# Designing a minibinder for a Lysobacter p22 tail accessory factor

The target is a p22 tail accessory factor family protein from Lysobacter: MTKVADIVKSALQELTVIDEQETPSAEAMRSGIDWLNRMMRRWEANLLALGWSTVAGPDDDLPAPEEAEEAIVLNLALKLRRSYGVPLGDVPDLPKDARDAYALLLRDQEVATPIQPILDAPEPDYYGADRFRSSAWDY

The starting design is an 86-residue minibinder: SYRAMMILNIIDVLIDELDGEKKKAMSEFKDAVFEIIEKNPDDEPKMEAELDGVAAEMIPALKKIVKEQPEEERGLYEFFIEDLAQ

The two are predicted to dock like this:
């Protein structure tokens, strides 16, 4: 029953951008959700299949299993860090903590049924649309 | 593969931190990782040996980058260099 807002708030708290009693501004929430969706789509593309569906708002249920929450919070904090001008020296343990949480998630997912990556390989001779679509990530 | 996914996570953090030629270099490492995965679908020891090769190439690239970073940001790259060397 974790909400998207809970994840974004926790990530901003890891950066000390807000304290425990603060509510993120509407702009901070929107930006956090955008980065969350981008990060989670990247994880799916890197073969970590958590079943992510794009979330639209802070009141949406987090579409990820409970065991992924720590990895999501810490890695989102790492992504948001530069947006808030937080130098790494202010959060010196964040890279290690984010890496360790991600590694633990990967091991938990190996116990679960492996999910084959999306069987979406474009046919080799479908180049016109792929050229425009692939310019963002194939180059 | 666990090794591939850990390397990809490092690359994806660095792609968002870097610009220009450095960002392009990270994208090239990412392409190399996916090429290795695709050509070794059933030979995990061979895949991991080739991934160790990518990690070994990333290390000197990151060491060069760390020299250009402000001191307060060098810890990120030094941590990733250490993680890749495992």
């Amino acid at each position: 029953m974790t909400k998207v807002a809970d994840i974004v708030k926790s990530a901003l708290q890891e950066l000390t951008v807000i304290d425990e009693q603060e509510t993120p501004s509407a702009e901070a929430m929107r930006s956090g959700i955008d980065w969350l969706n981008r990060m989670m789509r990247r994880w799916e593309a890197n073969l970590l299949a958590l079943g992510w569906s794009t979330v639209a708002g802070p009141d949406d249920d987090l579409p990820a299993p409970e065991e992924a929450e720590e990895a999501i919070v810490l890695n989102l904090a790492l992504k948001l860090r530069r947006s808030y001008g937080v130098p790494l020296g202010d959060v010196p343990d964040l890279p290690k903590d984010a890496r360790d949480a991600y590694a633990l998630l990967l091991r938990d997912q190996e116990v679960a049924t492996p999910i084959q990556p999306i069987l979406d390989a474009p046919e080799p001779d479908y180049y016109g649309a792929d050229r425009f679509r692939s310019s963002a990530w194939d180059y | 593969s666990y090794r591939a996914m850990m390397i990809l996570n490092i690359i994806d953090v660095l792609i968002d931190e870097l610009d220009g030629e450095k960002k392009k270099a990270m994208s090239e490492f990412k392409d190399a990782v996916f090429e290795i995965i695709e050509k070794n679908p059933d030979d995990e020891p061979k895949m991991e040996a080739e991934l160790d090769g990518v990690a070994a190439e990333m290390i000197p690239a990151l060491k060069k980058i760390v020299k250009e970073q402000p001191e307060e940001e060098r810890g990120l790259y030094e941590f990733f260099i250490e993680d890749l060397a495992q």

Every structure here is a computer model of the binder with its target, and every binding outcome is a prediction drawn from those models.

Round 1. The binder takes three swaps together, M6Y, N9V and F79Q, and comes out far behind the starting design in the prediction. In the first helix, M6 lies across target R99, Y102, A103 and L106, whereas tyrosine reaches only R99, with a hydrogen bond. V9 keeps the contact with target Y102. In the fourth helix, F79 covers target P95, K96 and R99, but glutamine holds only K96. Lost nonpolar coverage is a likely cost, though no single swap can be blamed.

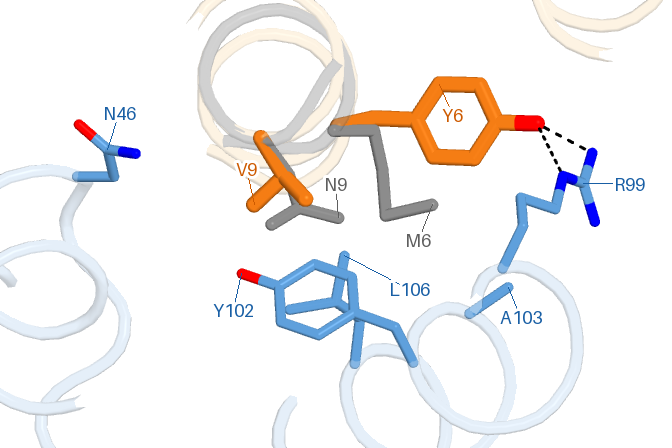
M6Y and N9V near target R99, Y102, A103 and L106, with the old binder overlaid on the new pose; old side chains are gray, new ones orange and target residues blue. Dashes in these pictures mark polar contacts in a single prediction; the text follows the consensus of the predictions, so the two can differ.

Round 2. L8Y, E73S and G75A make a poorer predicted binder. Tyrosine touches target N46 just as leucine does, and A75 has no lasting contact. The clearest loss is in a binder loop, where E73 forms a salt bridge with target R81 and a hydrogen bond to the backbone of L88. Short, uncharged serine only grazes them, which may explain the drop. The starting design remains the baseline.

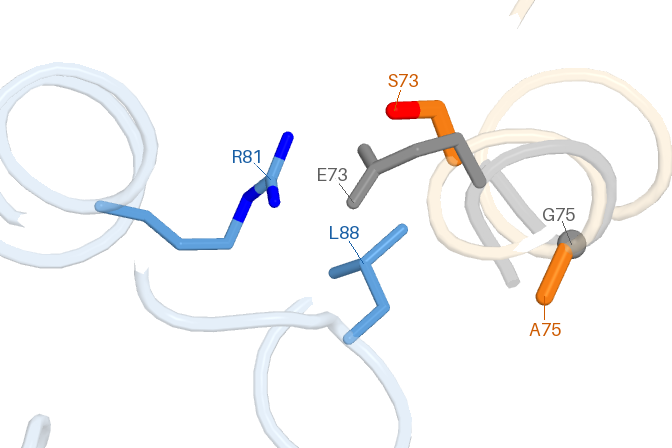
E73S and G75A with target R81 and L88, the old binder overlaid on the new pose.

Round 3. V13T, on its own, is predicted to be deleterious. Binder V13 rests against target L78, while threonine only brushes L78 and K79. The two side chains have nearly the same shape, so trading a methyl for a hydroxyl probably gives up a hydrophobic contact without earning a hydrogen bond.

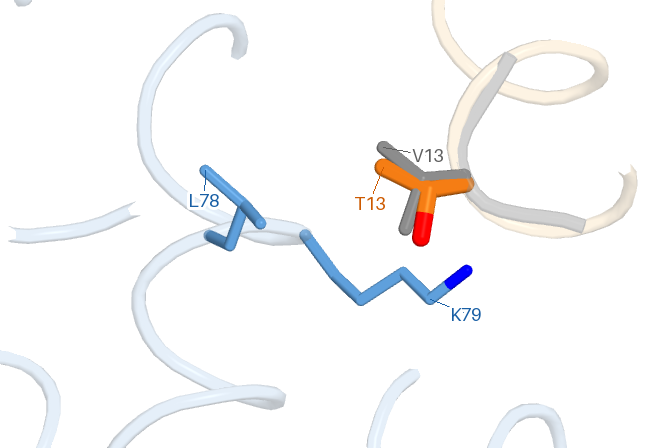
V13T beside target L78 and K79.

Round 4. F79L is expected to enhance affinity and becomes the baseline. Leucine covers the same target residues as phenylalanine: P95, K96 and R99. The binder settles differently, however, bringing its M5 against target L47 and its E73 and L76 against target L88, while its D12 eases off target R42. The smaller hydrophobic side chain may let the neighboring surfaces fit more closely.

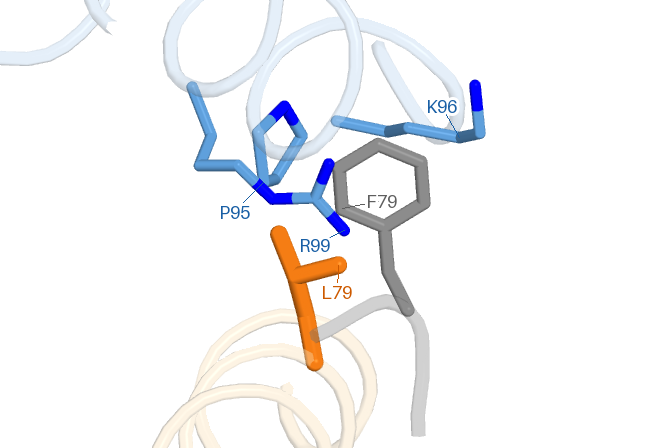
F79L with target P95, K96 and R99.

Round 5. M5L is predicted to be neutral, so the baseline stays. Binder M5 touches target L47, L48 and L106, and leucine keeps all but L48. This leucine-rich patch seems content with either nonpolar side chain.

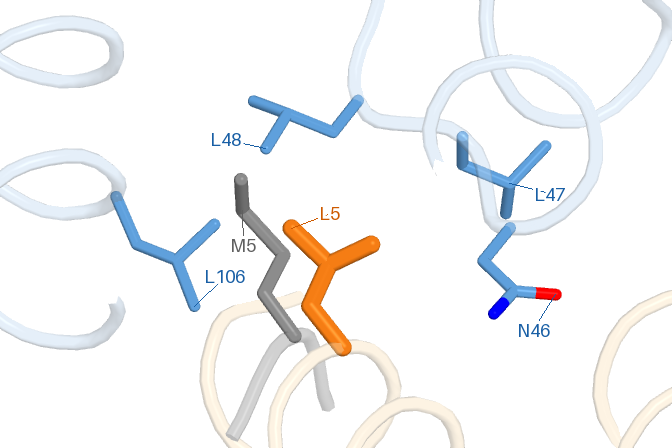
M5L among target N46, L47, L48 and L106.

Round 6. With I7M, the design finishes level in the prediction. Neither side chain at this first-helix position engages the target. A change in seating brings binder D12 against target R42 and binder I37 against target L47, to no apparent benefit, and the swap is dropped.

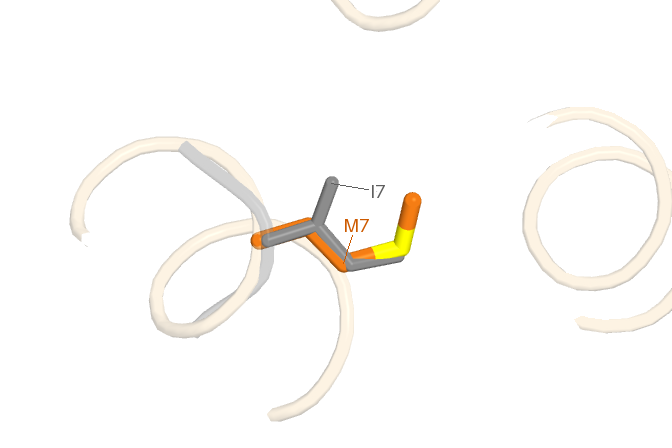
I7M, with the old binder overlaid on the new pose and no target residue near enough to show.

Round 7. D12Q, E17Q and D42E together give a much poorer predicted binder. Binder D12 hydrogen-bonds to target N46, and glutamine loses that bond, leaning on target R42 instead. Binder E17 forms salt bridges with target R81 and R82; glutamine still meets both but cannot pair with their charges. Binder position 42 stays off the interface. Removing negative charge from a face that meets so many arginines is the probable problem.

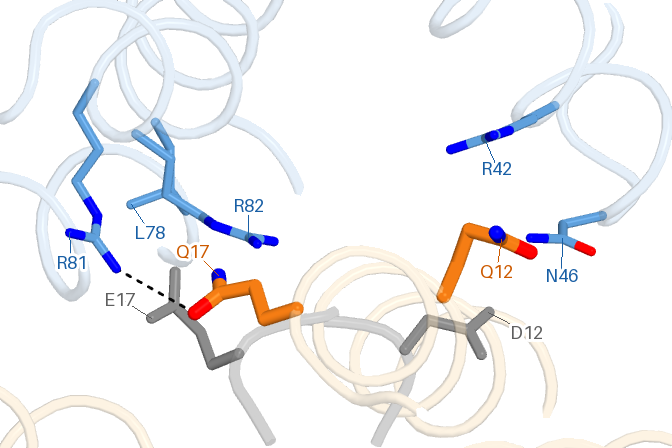
D12Q and E17Q with target R42, N46, L78, R81 and R82.

Round 8. L18G comes out behind in the prediction. This loop position has no regular contact with the target before or after, and binder E73 even gains a salt bridge to target R82, so the contacts do not explain the result. Glycine may loosen the binder just past its first helix.

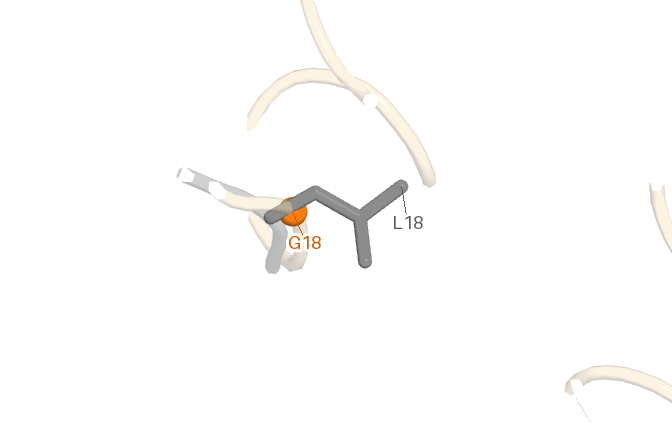
L18G, with no target residue close enough to draw.

Round 9. The combination of M5R, L18Y and E50D is expected to reduce affinity sharply. Arginine at binder position 5 still touches target L47 and L106, and adds a hydrogen bond to the L47 backbone and a salt bridge to E110, though it loses L48. Binder positions 18 and 50 remain clear of the target. A charge on the leucine patch could cost more than the new bonds return, or the other swaps could disturb the fold.

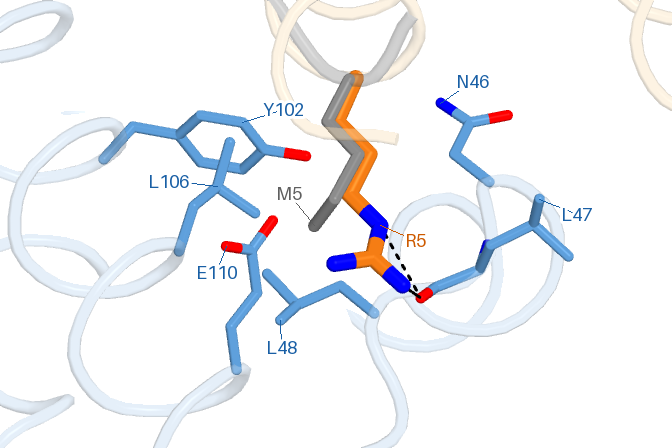
M5R near target L47, L48, L106 and E110, with the old binder overlaid on the new pose.

Round 10. K39Q leaves predicted affinity about where it is. The position, in the binder's second helix, has no consistent target contact with either residue. Binder E17 nestles against target R82, but that brings no evident gain, and the round 4 design is still the baseline.

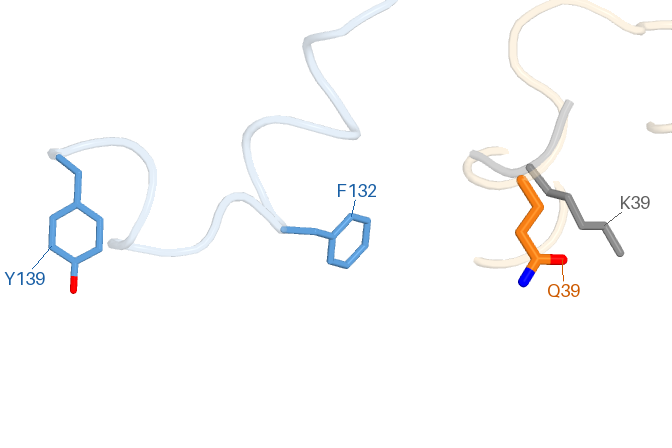
K39Q, shown with target F132 and Y139.

Round 11. N9E, E17P and P41M are predicted to be strongly deleterious. The model cannot place this binder reliably, so there are no new contacts to read. In the baseline, N9 touches target Y102, E17 pairs with target R81 and R82, and P41 sits in a loop off the interface. Proline at 17 removes the charge and may distort the end of the helix, making it one suspect among the three.

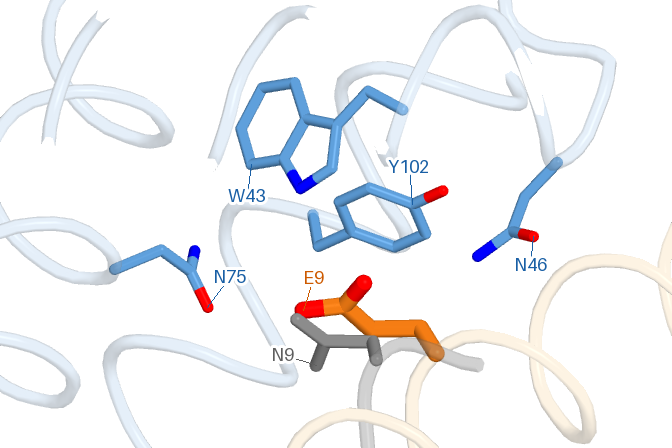
N9E with target W43, N46, N75 and Y102.

Round 12. L18F, N40R and L79K fall far behind in the prediction, again without a trustworthy binding arrangement. Of these binder positions, only 79 contacts the target in the baseline. Lysine there would put a positive charge beside target K96 and R99 and offer a poorer partner for P95, although the two loop swaps could also contribute.

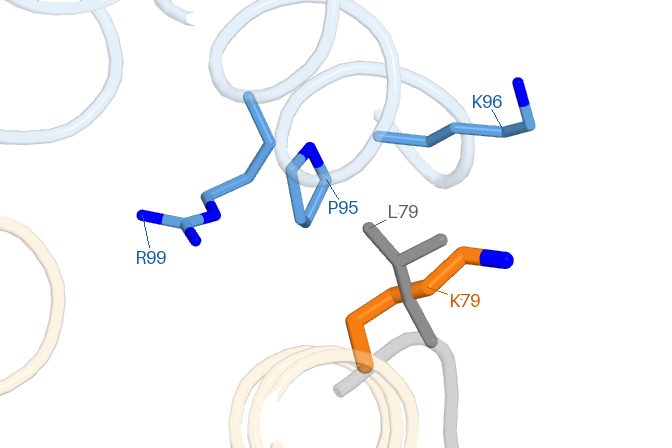
L79K beside target P95, K96 and R99.

Round 13. M5L, V13H and E21S yield a better predicted binder, and all three enter the baseline. Where binder V13 now only skims target L78 and K79, histidine lies against N75, L78 and K79 and hydrogen-bonds to N75. Binder L5 touches target N46 and L106, giving up L47 and L48, and position 21 makes no stable contact. Elsewhere, binder F34 meets target N46. Since M5L alone is neutral, histidine is the likeliest contributor, but this round does not isolate it.

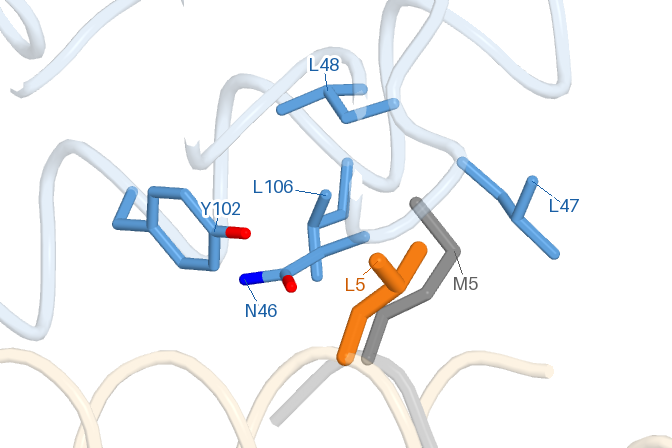
M5L with target N46, L47, L48, Y102 and L106.

Round 14. F34R is predicted to be beneficial and is carried forward. In the binder's second helix, F34 touches target N46, while arginine forms no lasting contact. The gains appear on the first helix: N9 now hydrogen-bonds to target W43 and N75, and H13 to target K79. Some contacts go, including the hydrogen bond from binder Y2 to target R107. The benefit looks indirect, perhaps because removing the ring lets the first helix sit better.

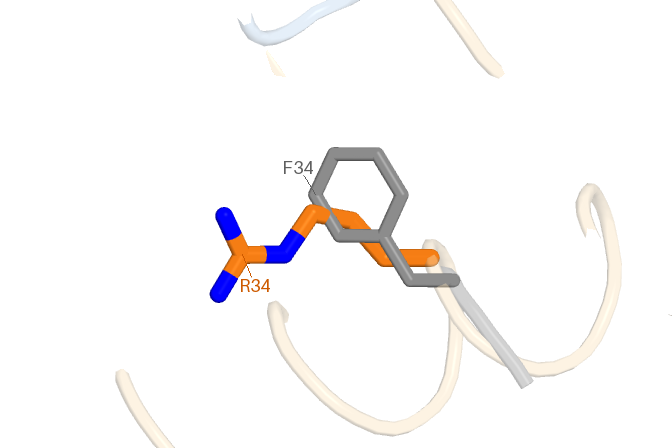
F34R, with the old binder overlaid on the new pose and no target residue within drawing range.

Round 15. D12Y makes a far poorer predicted binder. Tyrosine touches target R42 and N46 but lacks aspartate's hydrogen bond to N46. The binder moves, and its N9 loses the bonds to target W43 and N75. A bulky, uncharged ring seems a poor match for this polar site.

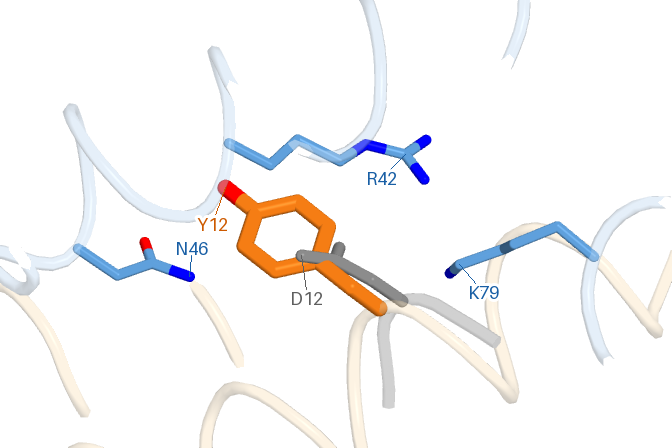
D12Y with target R42, N46 and K79.

Round 16. D12L is also expected to reduce affinity greatly. Leucine lies against target R42 and N46, and a backbone hydrogen bond to K79 appears. Yet the bond to N46 is gone, as are the hydrogen bonds of binder N9 and the one from H13 to target K79. Glutamine, tyrosine and leucine all lose the N46 bond, suggesting that aspartate's short reach and carboxylate suit this spot.

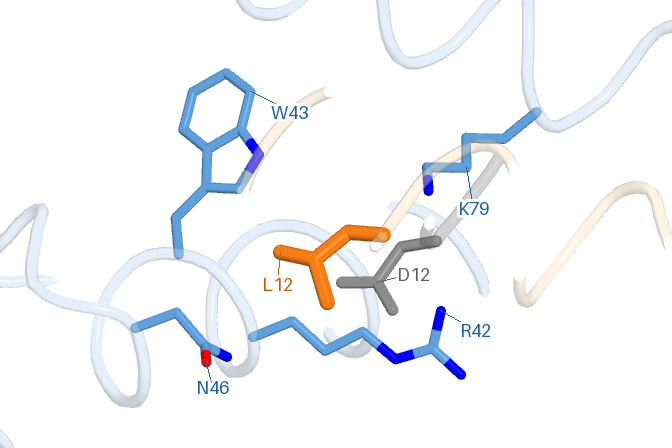
D12L with target R42, W43, N46 and K79.

Round 17. With Y2H, N9M and H13W, the design comes out far behind in the prediction. Binder H2 keeps its contacts with target L106 and R107 and adds hydrogen bonds to E110 and the L106 backbone. M9 and W13 still touch target Y102 and the N75, L78 and K79 group, respectively, but neither makes its predecessor's hydrogen bonds. Losing that central network probably outweighs the gains at the helix tip.

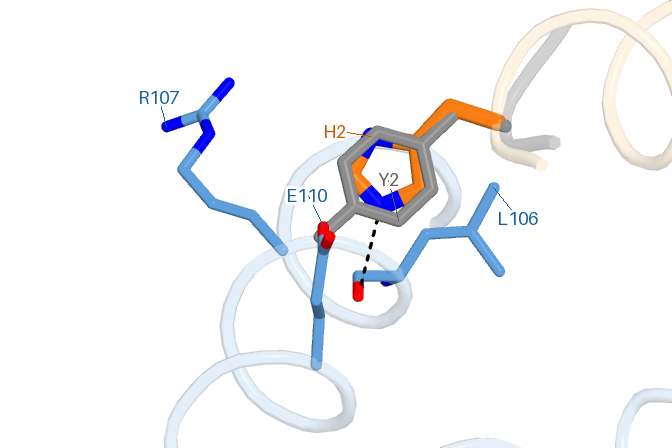
Y2H with target L106, R107 and E110, the old binder overlaid on the new pose.

Round 18. H13S is predicted to be highly deleterious. Serine hardly reaches target K79, giving up histidine's hydrogen bonds and its close fit with N75 and L78. Binder N9 also loses its bonds to target W43 and N75. This single swap shows that the baseline depends on H13, apparently for both its size and its polar ring.

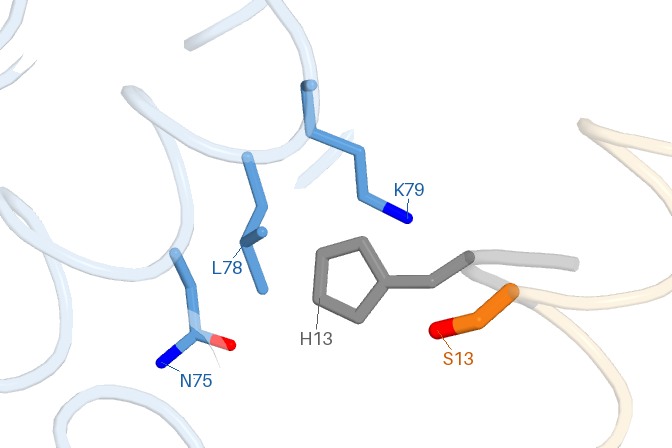
H13S near target N75, L78 and K79.

The best design overall comes from round 14. It carries M5L, V13H, E21S, F34R and F79L, has a confidently modeled interface, and is a far better predicted binder than the start.

Its sequence is: SYRALMILNIIDHLIDELDGSKKKAMSEFKDAVREIIEKNPDDEPKMEAELDGVAAEMIPALKKIVKEQPEEERGLYELFIEDLAQ

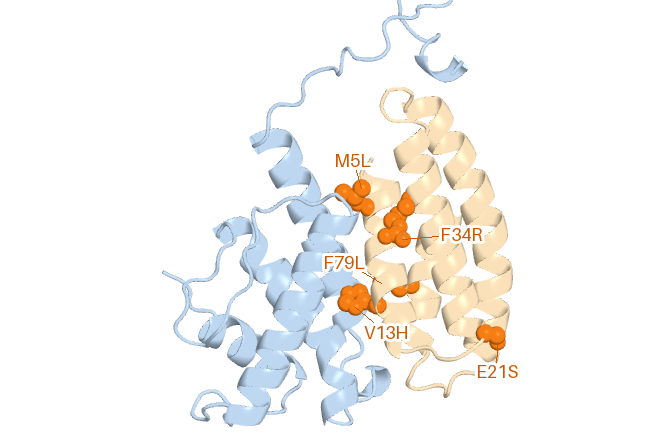
The final complex, with the target in pale blue, the binder in pale orange and side chains that differ from the start as orange spheres.

For this target, the predictions favor a first helix with a precise polar center: N9 bonding to target W43 and N75, D12 to N46, and H13 to N75 and K79. They favor acidic side chains facing the target's basic ones, with binder D16 at K79, E17 at R81 and R82, E73 at R81, and D83 at R99, though none of these is tested alone. Nonpolar residues complete the modeled interface: methionine or leucine at binder position 5 against target L106, M6 across Y102 and A103, and L76 and L79 over P95. Away from direct contact, arginine is preferred to phenylalanine at binder position 34.

The predictions disfavor large or hydrophobic replacements for binder D12, small hydroxyl side chains at 13 and glycine at 18. On the weaker evidence of combined swaps, they also argue against removing the charges at 17 and 73, placing polar or positive residues at 79, and putting arginine at 5.